How does a protein grip a site that is oily in one place and charged in the next? The site on our target, a DUF4440 domain-containing protein from Actinomycetes, combines nonpolar helix and strand surfaces with loops that mix prolines and glycines with acidic and basic residues. A binder has to cover the hydrocarbon without stranding a charge, and ours is a nanobody of 114 residues. Every structure and binding effect we discuss is computed, and none is measured.

Here is the target: MSSEVHEAASGQAEERAIRALFEATSAAWSDGDAGAFVGRYAQDATVILPGVHLRDRDGIRSAMGAAFAGPLKGSRRIHTTETVRFLGPDVAVVVTRSVTTFAGEVEPPADRWELATWTLVRRGGEWLVEAYHSSPAGLSG

And here is the starting nanobody: DVQLQESGGGLVQAGGSLRLSCAASGSLSIYELVGWWRQAPGKEREFVARIDRGGHTYLADSVKGRFTISIDSAENTLALQMNRLKPEDTAVYYCFAFRILFYWGQGTQVTVSS

Structure prediction before any mutation:
């Protein structure tokens, strides 16, 4: 009983930590802060989108820095967690619905939403993004 | 990587019109935003207009009501119709495509004489 209760509480704590990671990346996005944005990315983390393949944290930081100075200036990005699956105590696969609201928009259009898969690893007590892959959710606008 | 090629720039008198076009080497439909930025002499590049993957448009306040952005998905081209041009619209106009990475064309000069 004690072990099972501890595991359940630990799982809830880890899900909260993962949601905090997404909130931290969303806050960094709103601030246009590429350094803060990659603060929870592993050094060899990968990001894949249609037409985009970033191979490590330095590449992600550079791409995001340029984007925050240009098309992403004044934008917001949110992640809504759909599923969290733990493959072990230090590995999680997460699916989010995610969307960017660009400068000047009140709210994002329905057809901009994406589905994303995140591979997260826990190191030194902290969750880090190891891999990210997203694509349009497939809704027509 | 997409290659972008602008055309349609030139010299025009204030009050006149120009239509810029941008041809792309790959499908524009995969990008989250496509559009136009411009750079006047001695100034930083500034946003002009964008259209997202769903067809929603947004224009900078300085060109709202005078410029219209459109995309022809069948021809895979982006256009900027510029009406009632002013001397302050003088700039190099760059077509762009964006999904995290940001791609530019070589630019086309628009000069509006008073």
């Amino acid at each position: 009983m004690s072990s099972e209760v501890h595991e359940a509480a630990s799982g809830q704590a880890e899900e909260r930590a993962i949601r905090a990671l997404f909130e931290a990346t969303s806050a960094a996005w709103s601030d246009g802060d590429a350094g803060a944005f990659v603060g929870r990315y592993a050094q060899d983390a990968t990001v894949i989108l249609p037409g985009v393949h970033l191979r490590d944290r330095d590449g992600i930081r550079s791409a995001m820095g340029a984007a925050f100075a240009g098309p992403l200036k004044g934008s917001r990005r949110i992640h809504t967690t759909e599923t969290v699956r733990f493959l072990g105590p230090d590995v999680a696969v997460v699916v989010t619905r995610s969307v960017t609201t660009f400068a000047g928009e009140v709210e994002p259009p329905a057809d901009r939403w994406e589905l994303a898969t995140w591979t997260l690893v826990r190191r030194g007590g902290e969750w880090l993004v190891e891999a990210y892959h997203s694509s349009p959710a497939g809704l027509s606008g | 990587d997409v290659q972008l090629q602008e055309s349609g720039g030139g010299l025009v008198q204030a009050g006149g019109s120009l239509r810029l076009s941008c041809a792309a080497s790959g499908s524009l439909s995969i990008y989250e935003l496509v559009g136009w930025w411009r750079q006047a002499p001695g100034k930083e590049r500034e946003f002009v207009a964008r259209i997202d993957r769903g067809g929603h448009t947004y224009l900078a306040d300085s060109v709202k009501g005078r410029f219209t952005i459109s995309i022809d998905s069948a021809e895979n081209t982006l256009a900027l119709q510029m009406n009632r041009l002013k001397p302050e619209d003088t700039a190099v106009y760059y077509c762009f495509a964006f999904r995290i990475l940001f791609y530019w064309g070589q630019g086309t000069q628009v000069t509006v004489s008073s």

Numbering runs sequentially along each chain, without antibody conventions. At the start, the nanobody's CDR3 lies across the nonpolar surface, CDR2 faces the charged loop, and CDR1 reaches the target's Phe102. The binder also has a Phe102, so we need to keep the two apart. Each round makes substitutions in the running best and is compared with it.

## Round 1: Position 52

Asp52→Trp ranks far worse. In the starting design, this CDR2 aspartate forms a salt bridge with the target's Arg112, although it also sits near the like charges of Glu105 and Asp111. With tryptophan, no reliable binding pose emerges. We can only infer the cause: a bulky, neutral ring gives up the salt bridge and may not fit.

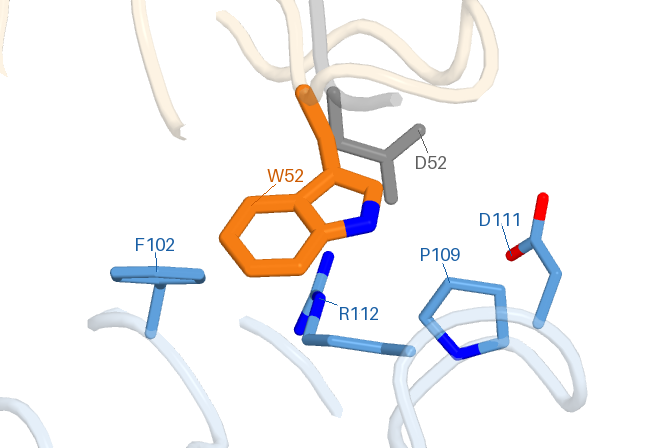
Asp52→Trp is shown near target Phe102, Pro109, Asp111 and Arg112, with the old side chain gray, the new one orange and the target's residues blue. Only one of the repeated predictions is pictured each time, with dashes for its possible hydrogen bonds; only those that persist from model to model count as bonds in the text.

## Round 2: Positions 52 and 54

With Asp52→Gly + Gly54→Asn, predicted affinity falls sharply. Gly54, also in CDR2, originally just grazes the target's Asp111, and again the variant cannot be placed with confidence. Asn54 may share the blame, but both rounds remove the carboxylate, suggesting that its pairing with the target's Arg112 matters.

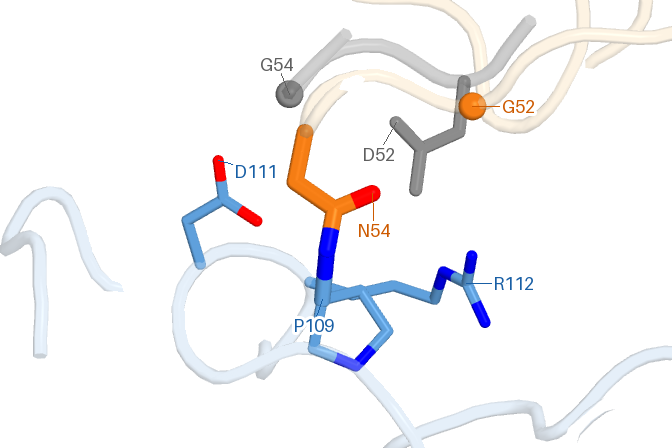
Asp52→Gly + Gly54→Asn is shown with target Pro109, Asp111 and Arg112.

## Round 3: Positions 99 and 101

Arg99→Asn + Leu101→Val, both in CDR3, ranks better and becomes the running best. Arg99 rests against the target's Leu49 and Pro50, whereas asparagine keeps the Leu49 contact and hydrogen-bonds to the Pro50 backbone. Position 101 shifts from the target's Ala63 to Val52. Elsewhere, the binder's Glu32 loses its salt bridge to target Arg112. A short, neutral hydrogen-bond donor plausibly suits this nonpolar spot better than a long cation, though we cannot divide the credit between the substitutions.

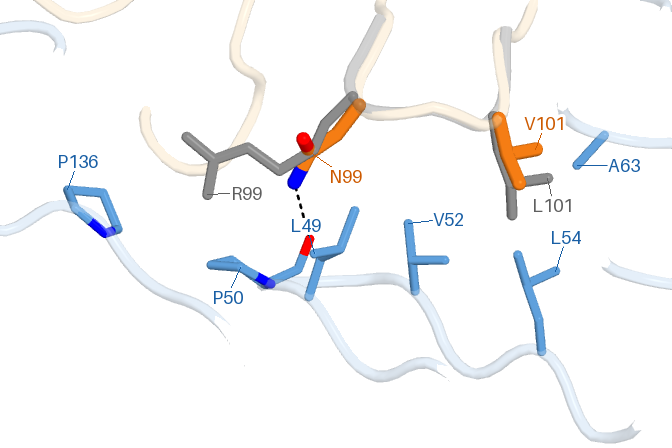
Arg99→Asn + Leu101→Val is shown with target Leu49, Pro50, Val52 and Ala63.

## Round 4: Positions 98 and 102

Predicted affinity falls with Phe98→Ile + Phe102→Arg, again in CDR3. Isoleucine keeps the ring's contacts with the target's Ala67, Pro71 and Leu72. Arginine still meets Ala66 and Pro71 and gains a hydrogen bond to the Ala66 backbone, but loses Ala67. A charge on this nonpolar surface may cost more than the bond repays, or isoleucine's branched shape may fit poorly.

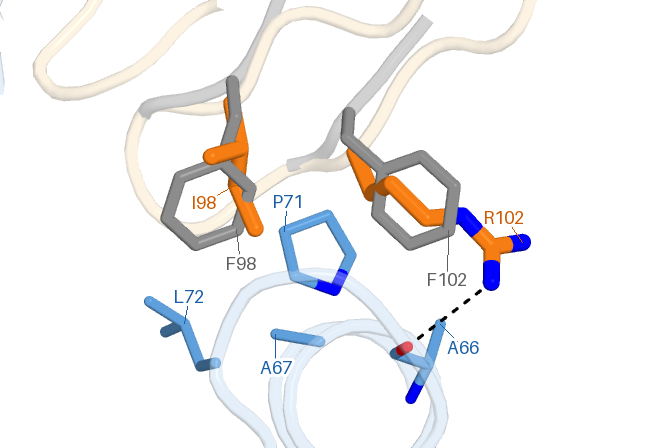
Phe98→Ile + Phe102→Arg is shown with target Ala66, Ala67, Pro71 and Leu72.

## Round 5: Position 100

Ile100→Leu leaves the ranking about the same. Both isomers nestle against the target's Leu49 and Met64, and leucine also reaches Leu54. The chemistry is nearly identical and the added contact brings no clear benefit, so Ile100 stays.

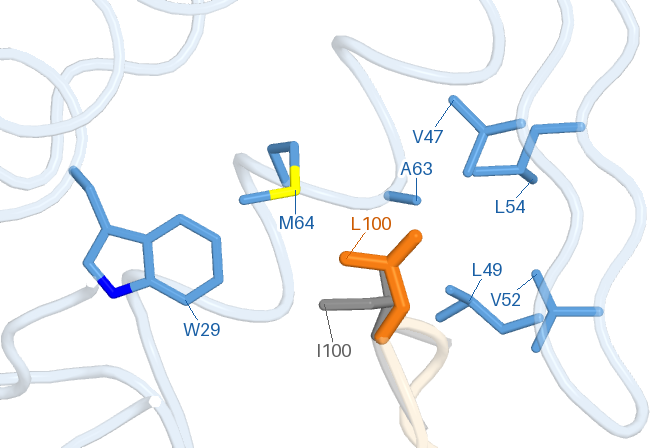
Ile100→Leu is shown among target Leu49, Leu54 and Met64.

## Round 6: Position 102

The binder's Phe102→Tyr ranks worse. Phenylalanine covers the target's Ala66, Ala67 and Pro71, while tyrosine retains only Pro71. Farther away, the binder's Arg50 loses its hydrogen bond to the target's Ala103 backbone and its salt bridge to Glu105. Binder Ile100 gains target Ala63, and binder Tyr103 bonds to the target's Gly51 backbone, apparently without making up the loss. One hydroxyl seems enough to unsettle the pose.

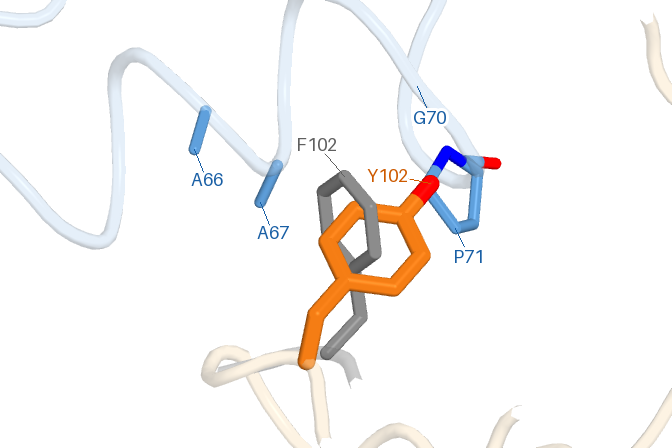
Phe102→Tyr is shown beside target Ala66, Ala67, Gly70 and Pro71.

## Round 7: Positions 98 and 100

Predicted affinity rises with Phe98→Leu + Ile100→Leu, and we carry both forward. Leu98 gives up the target's Ala67 but holds Pro71 and Leu72. Leu100 keeps the target's Leu49 and Met64 and now reaches Trp29. Since Ile100→Leu alone changes little, the gain probably depends on Leu98, by itself or in combination. Perhaps trimming the ring lets the loop settle differently.

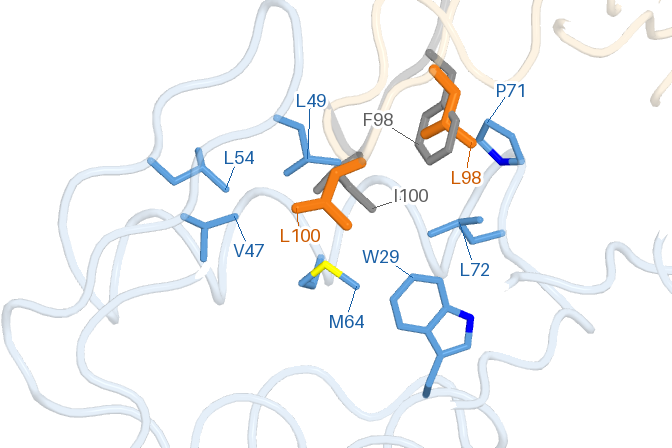
Phe98→Leu + Ile100→Leu is shown with target Trp29, Leu49, Met64, Pro71 and Leu72.

## Round 8: Position 102

The binder's Phe102→Val ranks better, giving a new running best. The ring spans the target's Ala66, Ala67, Gly70 and Pro71, and valine touches just Ala66 and Pro71. Meanwhile the binder's framework Trp104 comes onto Pro71 as Leu98 leaves it. A compact nonpolar group may let the framework approach, which also fits the poorer results with the larger, more polar tyrosine and arginine.

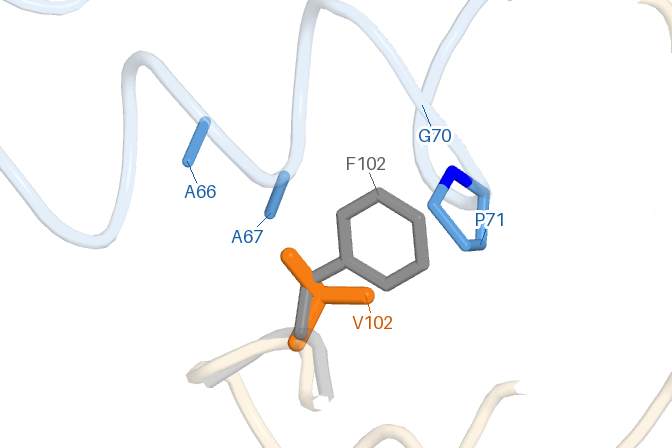
Phe102→Val is shown beside target Ala66, Ala67, Gly70 and Pro71.

## Round 9: Positions 33 and 58

Leu33→Val + Tyr58→Asn makes no clear difference to predicted affinity, and neither is kept. In CDR1, valine preserves leucine's contact with the target's Phe102. In CDR2, Tyr58 lies on target Gly104, while asparagine only brushes Glu105. The binder's Trp37 and Leu98 pick up target Pro71 and Phe102, respectively, which may offset the missing ring.

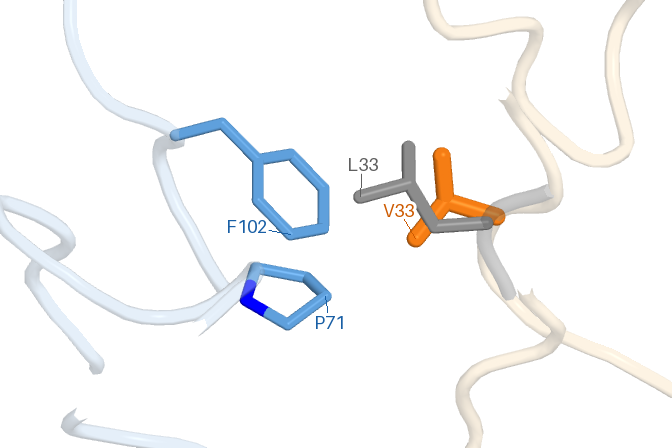
Leu33→Val is shown with target Pro71 and Phe102.

## Round 10: Positions 58 and 100

Tyr58→Phe + Leu100→Phe ranks about level with the running best, which stands. Phe58 still lies on the target's Gly104, so that contact needs no hydroxyl. Phe100 keeps the target's Leu49 and Met64 and trades Trp29 for Phe37, Val47, Leu54 and Ile60. This nonpolar pocket evidently has room for a ring, but the contacts do not explain why filling it earns nothing.

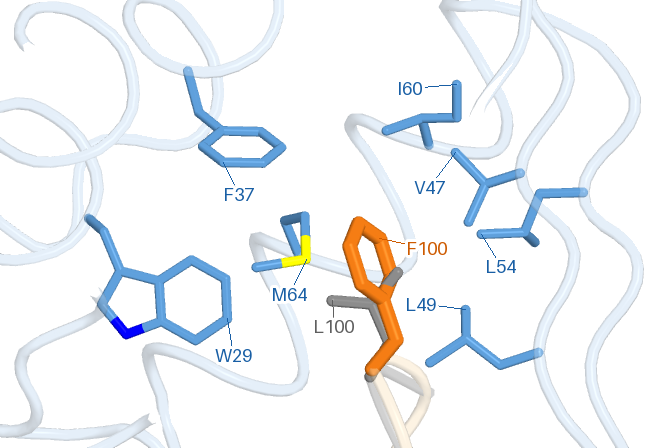
Leu100→Phe is shown among target Trp29, Phe37, Val47, Leu49, Leu54, Ile60 and Met64.

## Round 11: Positions 58 and 98

Predicted affinity holds steady with Tyr58→Glu + Leu98→Val, so we keep the running best. Glutamate leaves the target's Gly104 and finds no lasting partner. Valine, like leucine, sits against target Leu72, and the binder's Glu32 gains a hydrogen bond to target Thr100. A smaller aliphatic group seems sufficient at position 98.

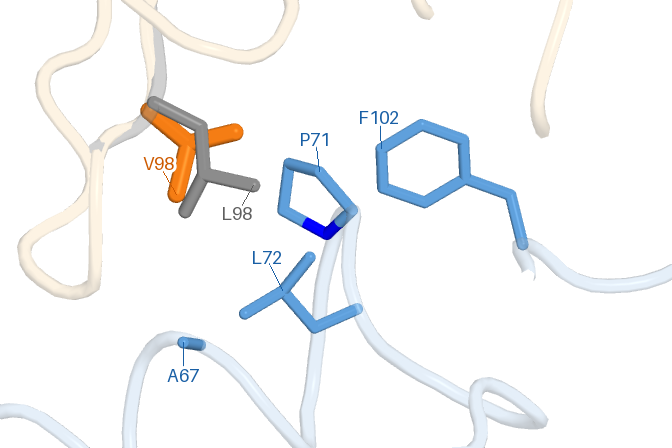
Leu98→Val is shown with target Ala67, Pro71, Leu72 and Phe102.

## Round 12: Position 56

His56→Asn ranks about the same and is set aside. Either CDR2 side chain leans on the target's Pro109. A proline ring offers no hydrogen-bonding partner, so this simple touch probably has no special need for histidine.

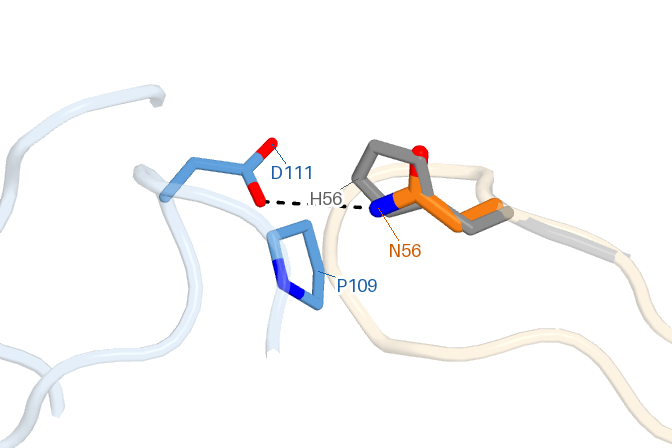
His56→Asn is shown near target Pro109 and Asp111.

## Round 13: Positions 56 and 58

His56→Gly + Tyr58→Val also leaves predicted affinity essentially unchanged, and the running best remains. The contacts with target Pro109 and Gly104 both disappear. The binder's Arg50 leaves target Phe102 as Leu98 reaches it, binder Val102 gains target Ala67, and Asp52 trades one acidic target neighbor, Asp111, for another, Glu105. These shifts may compensate, but positions 56 and 58 look peripheral.

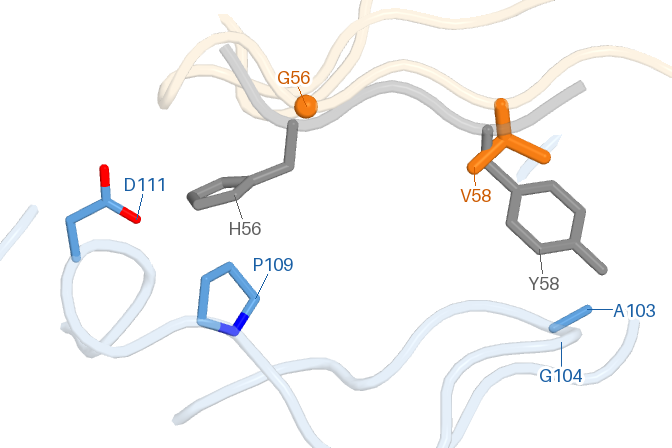
His56→Gly + Tyr58→Val is shown with target Ala103, Gly104, Pro109 and Asp111.

## Round 14: Positions 58 and 100

The ranking hardly moves with Tyr58→Asn + Leu100→Ala, and the pair is not adopted. Asn58 has no persistent target contact. Where leucine presses on the target's Trp29, Leu49 and Met64, alanine merely skims Leu49, Ala63, Met64 and Ala67. We might expect a penalty for vacating a nonpolar pocket, and the contacts leave its absence unexplained.

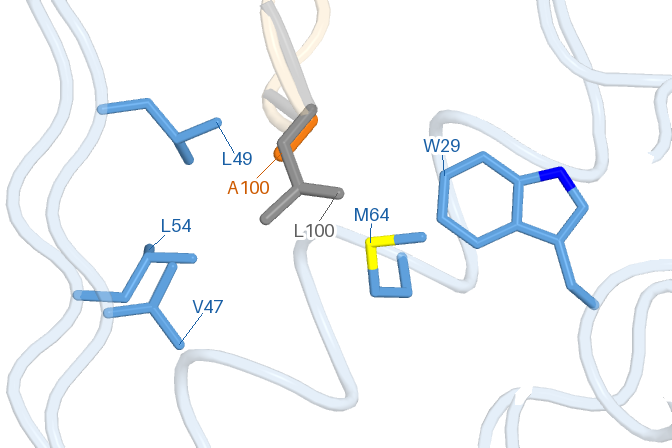
Leu100→Ala is shown among target Trp29, Leu49 and Met64.

## Round 15: Position 56

For His56→Leu, predicted affinity stays much as it is, so histidine remains. Leucine takes over the contact with the target's Pro109. Hydrocarbon against proline is a reasonable match, yet it does no better than a polar group, perhaps because little surface is buried here.

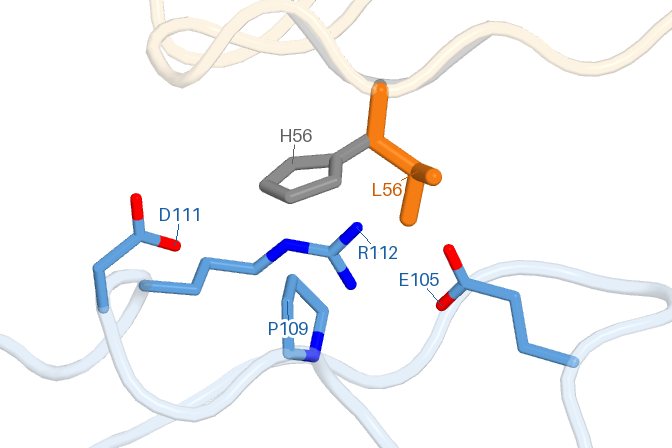
His56→Leu is shown with target Glu105, Pro109, Asp111 and Arg112.

## Round 16: Positions 30 and 56

Ile30→Leu + His56→Tyr ranks on a par with the running best and does not replace it. In CDR1, either isomer rests on the target's Pro50. Tyrosine keeps target Pro109 and extends to Glu105, while the binder's Asp52 adds close packing against target Arg112. Once again, more contact brings no clear gain.

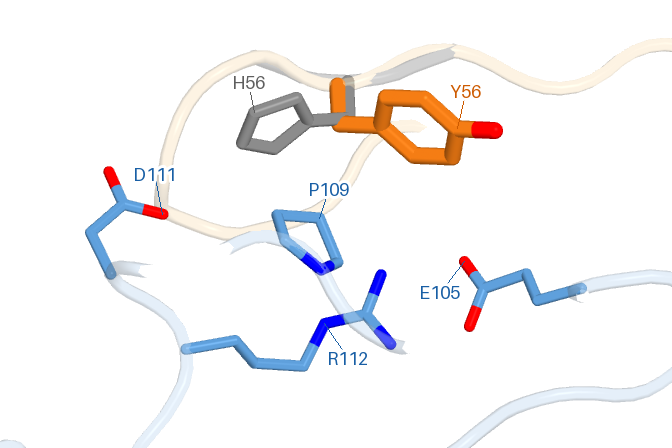
His56→Tyr is shown with target Glu105, Pro109, Asp111 and Arg112.

## Round 17: Positions 32 and 99

Predicted affinity falls steeply with Glu32→Trp + Asn99→Trp, and both are discarded. In CDR1, Glu32 touches the target's Phe102 near the like-charged Glu114. Tryptophan keeps Phe102, hydrogen-bonds to Glu114 and spreads onto Trp29, Leu72 and Arg77. Trp99 covers the target's Leu49, Pro50 and Pro136 but forfeits the Pro50 backbone bond, and the binder's Arg53 loses Pro136. Crowding or the lost bond could be responsible, and we cannot single out either tryptophan.

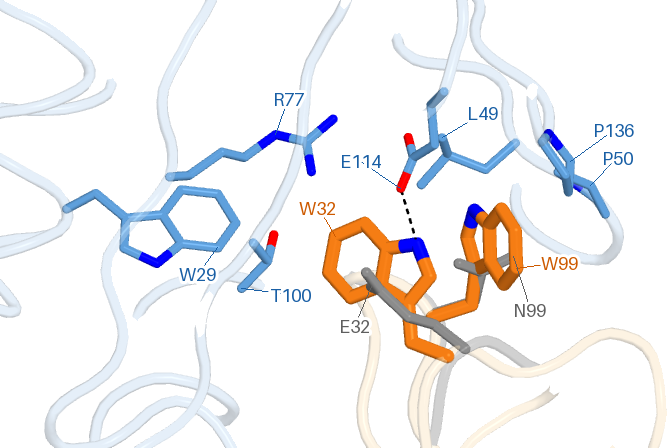
Glu32→Trp + Asn99→Trp is shown with target Trp29, Leu49, Pro50, Arg77, Glu114 and Pro136.

## What the target asks for

The overall best comes from round 8 and carries Phe98→Leu + Arg99→Asn + Ile100→Leu + Leu101→Val + Phe102→Val, all in CDR3. It ranks far better than the start, and its interface is confidently predicted.

Here is its sequence: DVQLQESGGGLVQAGGSLRLSCAASGSLSIYELVGWWRQAPGKEREFVARIDRGGHTYLADSVKGRFTISIDSAENTLALQMNRLKPEDTAVYYCFALNLVVYWGQGTQVTVSS

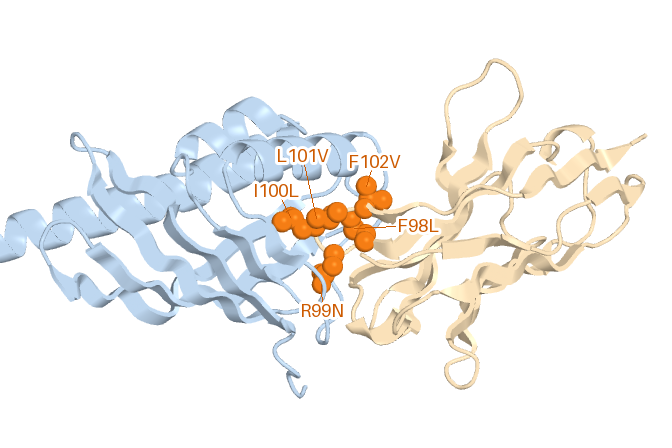
The whole final complex is shown with the target pale blue, the binder pale orange and the side chains that differ from the start as orange spheres.

The predictions favor a CDR3 of modest aliphatic side chains: leucine or valine at 98 against the target's Leu72, valine at 101 against Val52 and Leu54, and valine at 102 against Ala66 and Pro71. The binder's framework Trp37 and Trp104 cover the target's Gly70 and Pro71. Among these nonpolar groups, Asn99 supplies a hydrogen bond to the target's Pro50 backbone. Position 100 faces a nonpolar pocket but accepts anything tried from alanine to phenylalanine.

At the charged loop, the predictions favor keeping Asp52 paired with the target's Arg112. The binder's Arg50 also links to target Glu105 and the Ala103 backbone, though it is never varied. Binder positions 56 and 58 are permissive, and 30 and 33 tolerate conservative swaps.

The predictions argue against removing the Asp52 carboxylate, placing a large or polar group at binder position 102, or installing tryptophans at both 32 and 99. On this target, they favor side chains that fit compactly over those that simply touch more.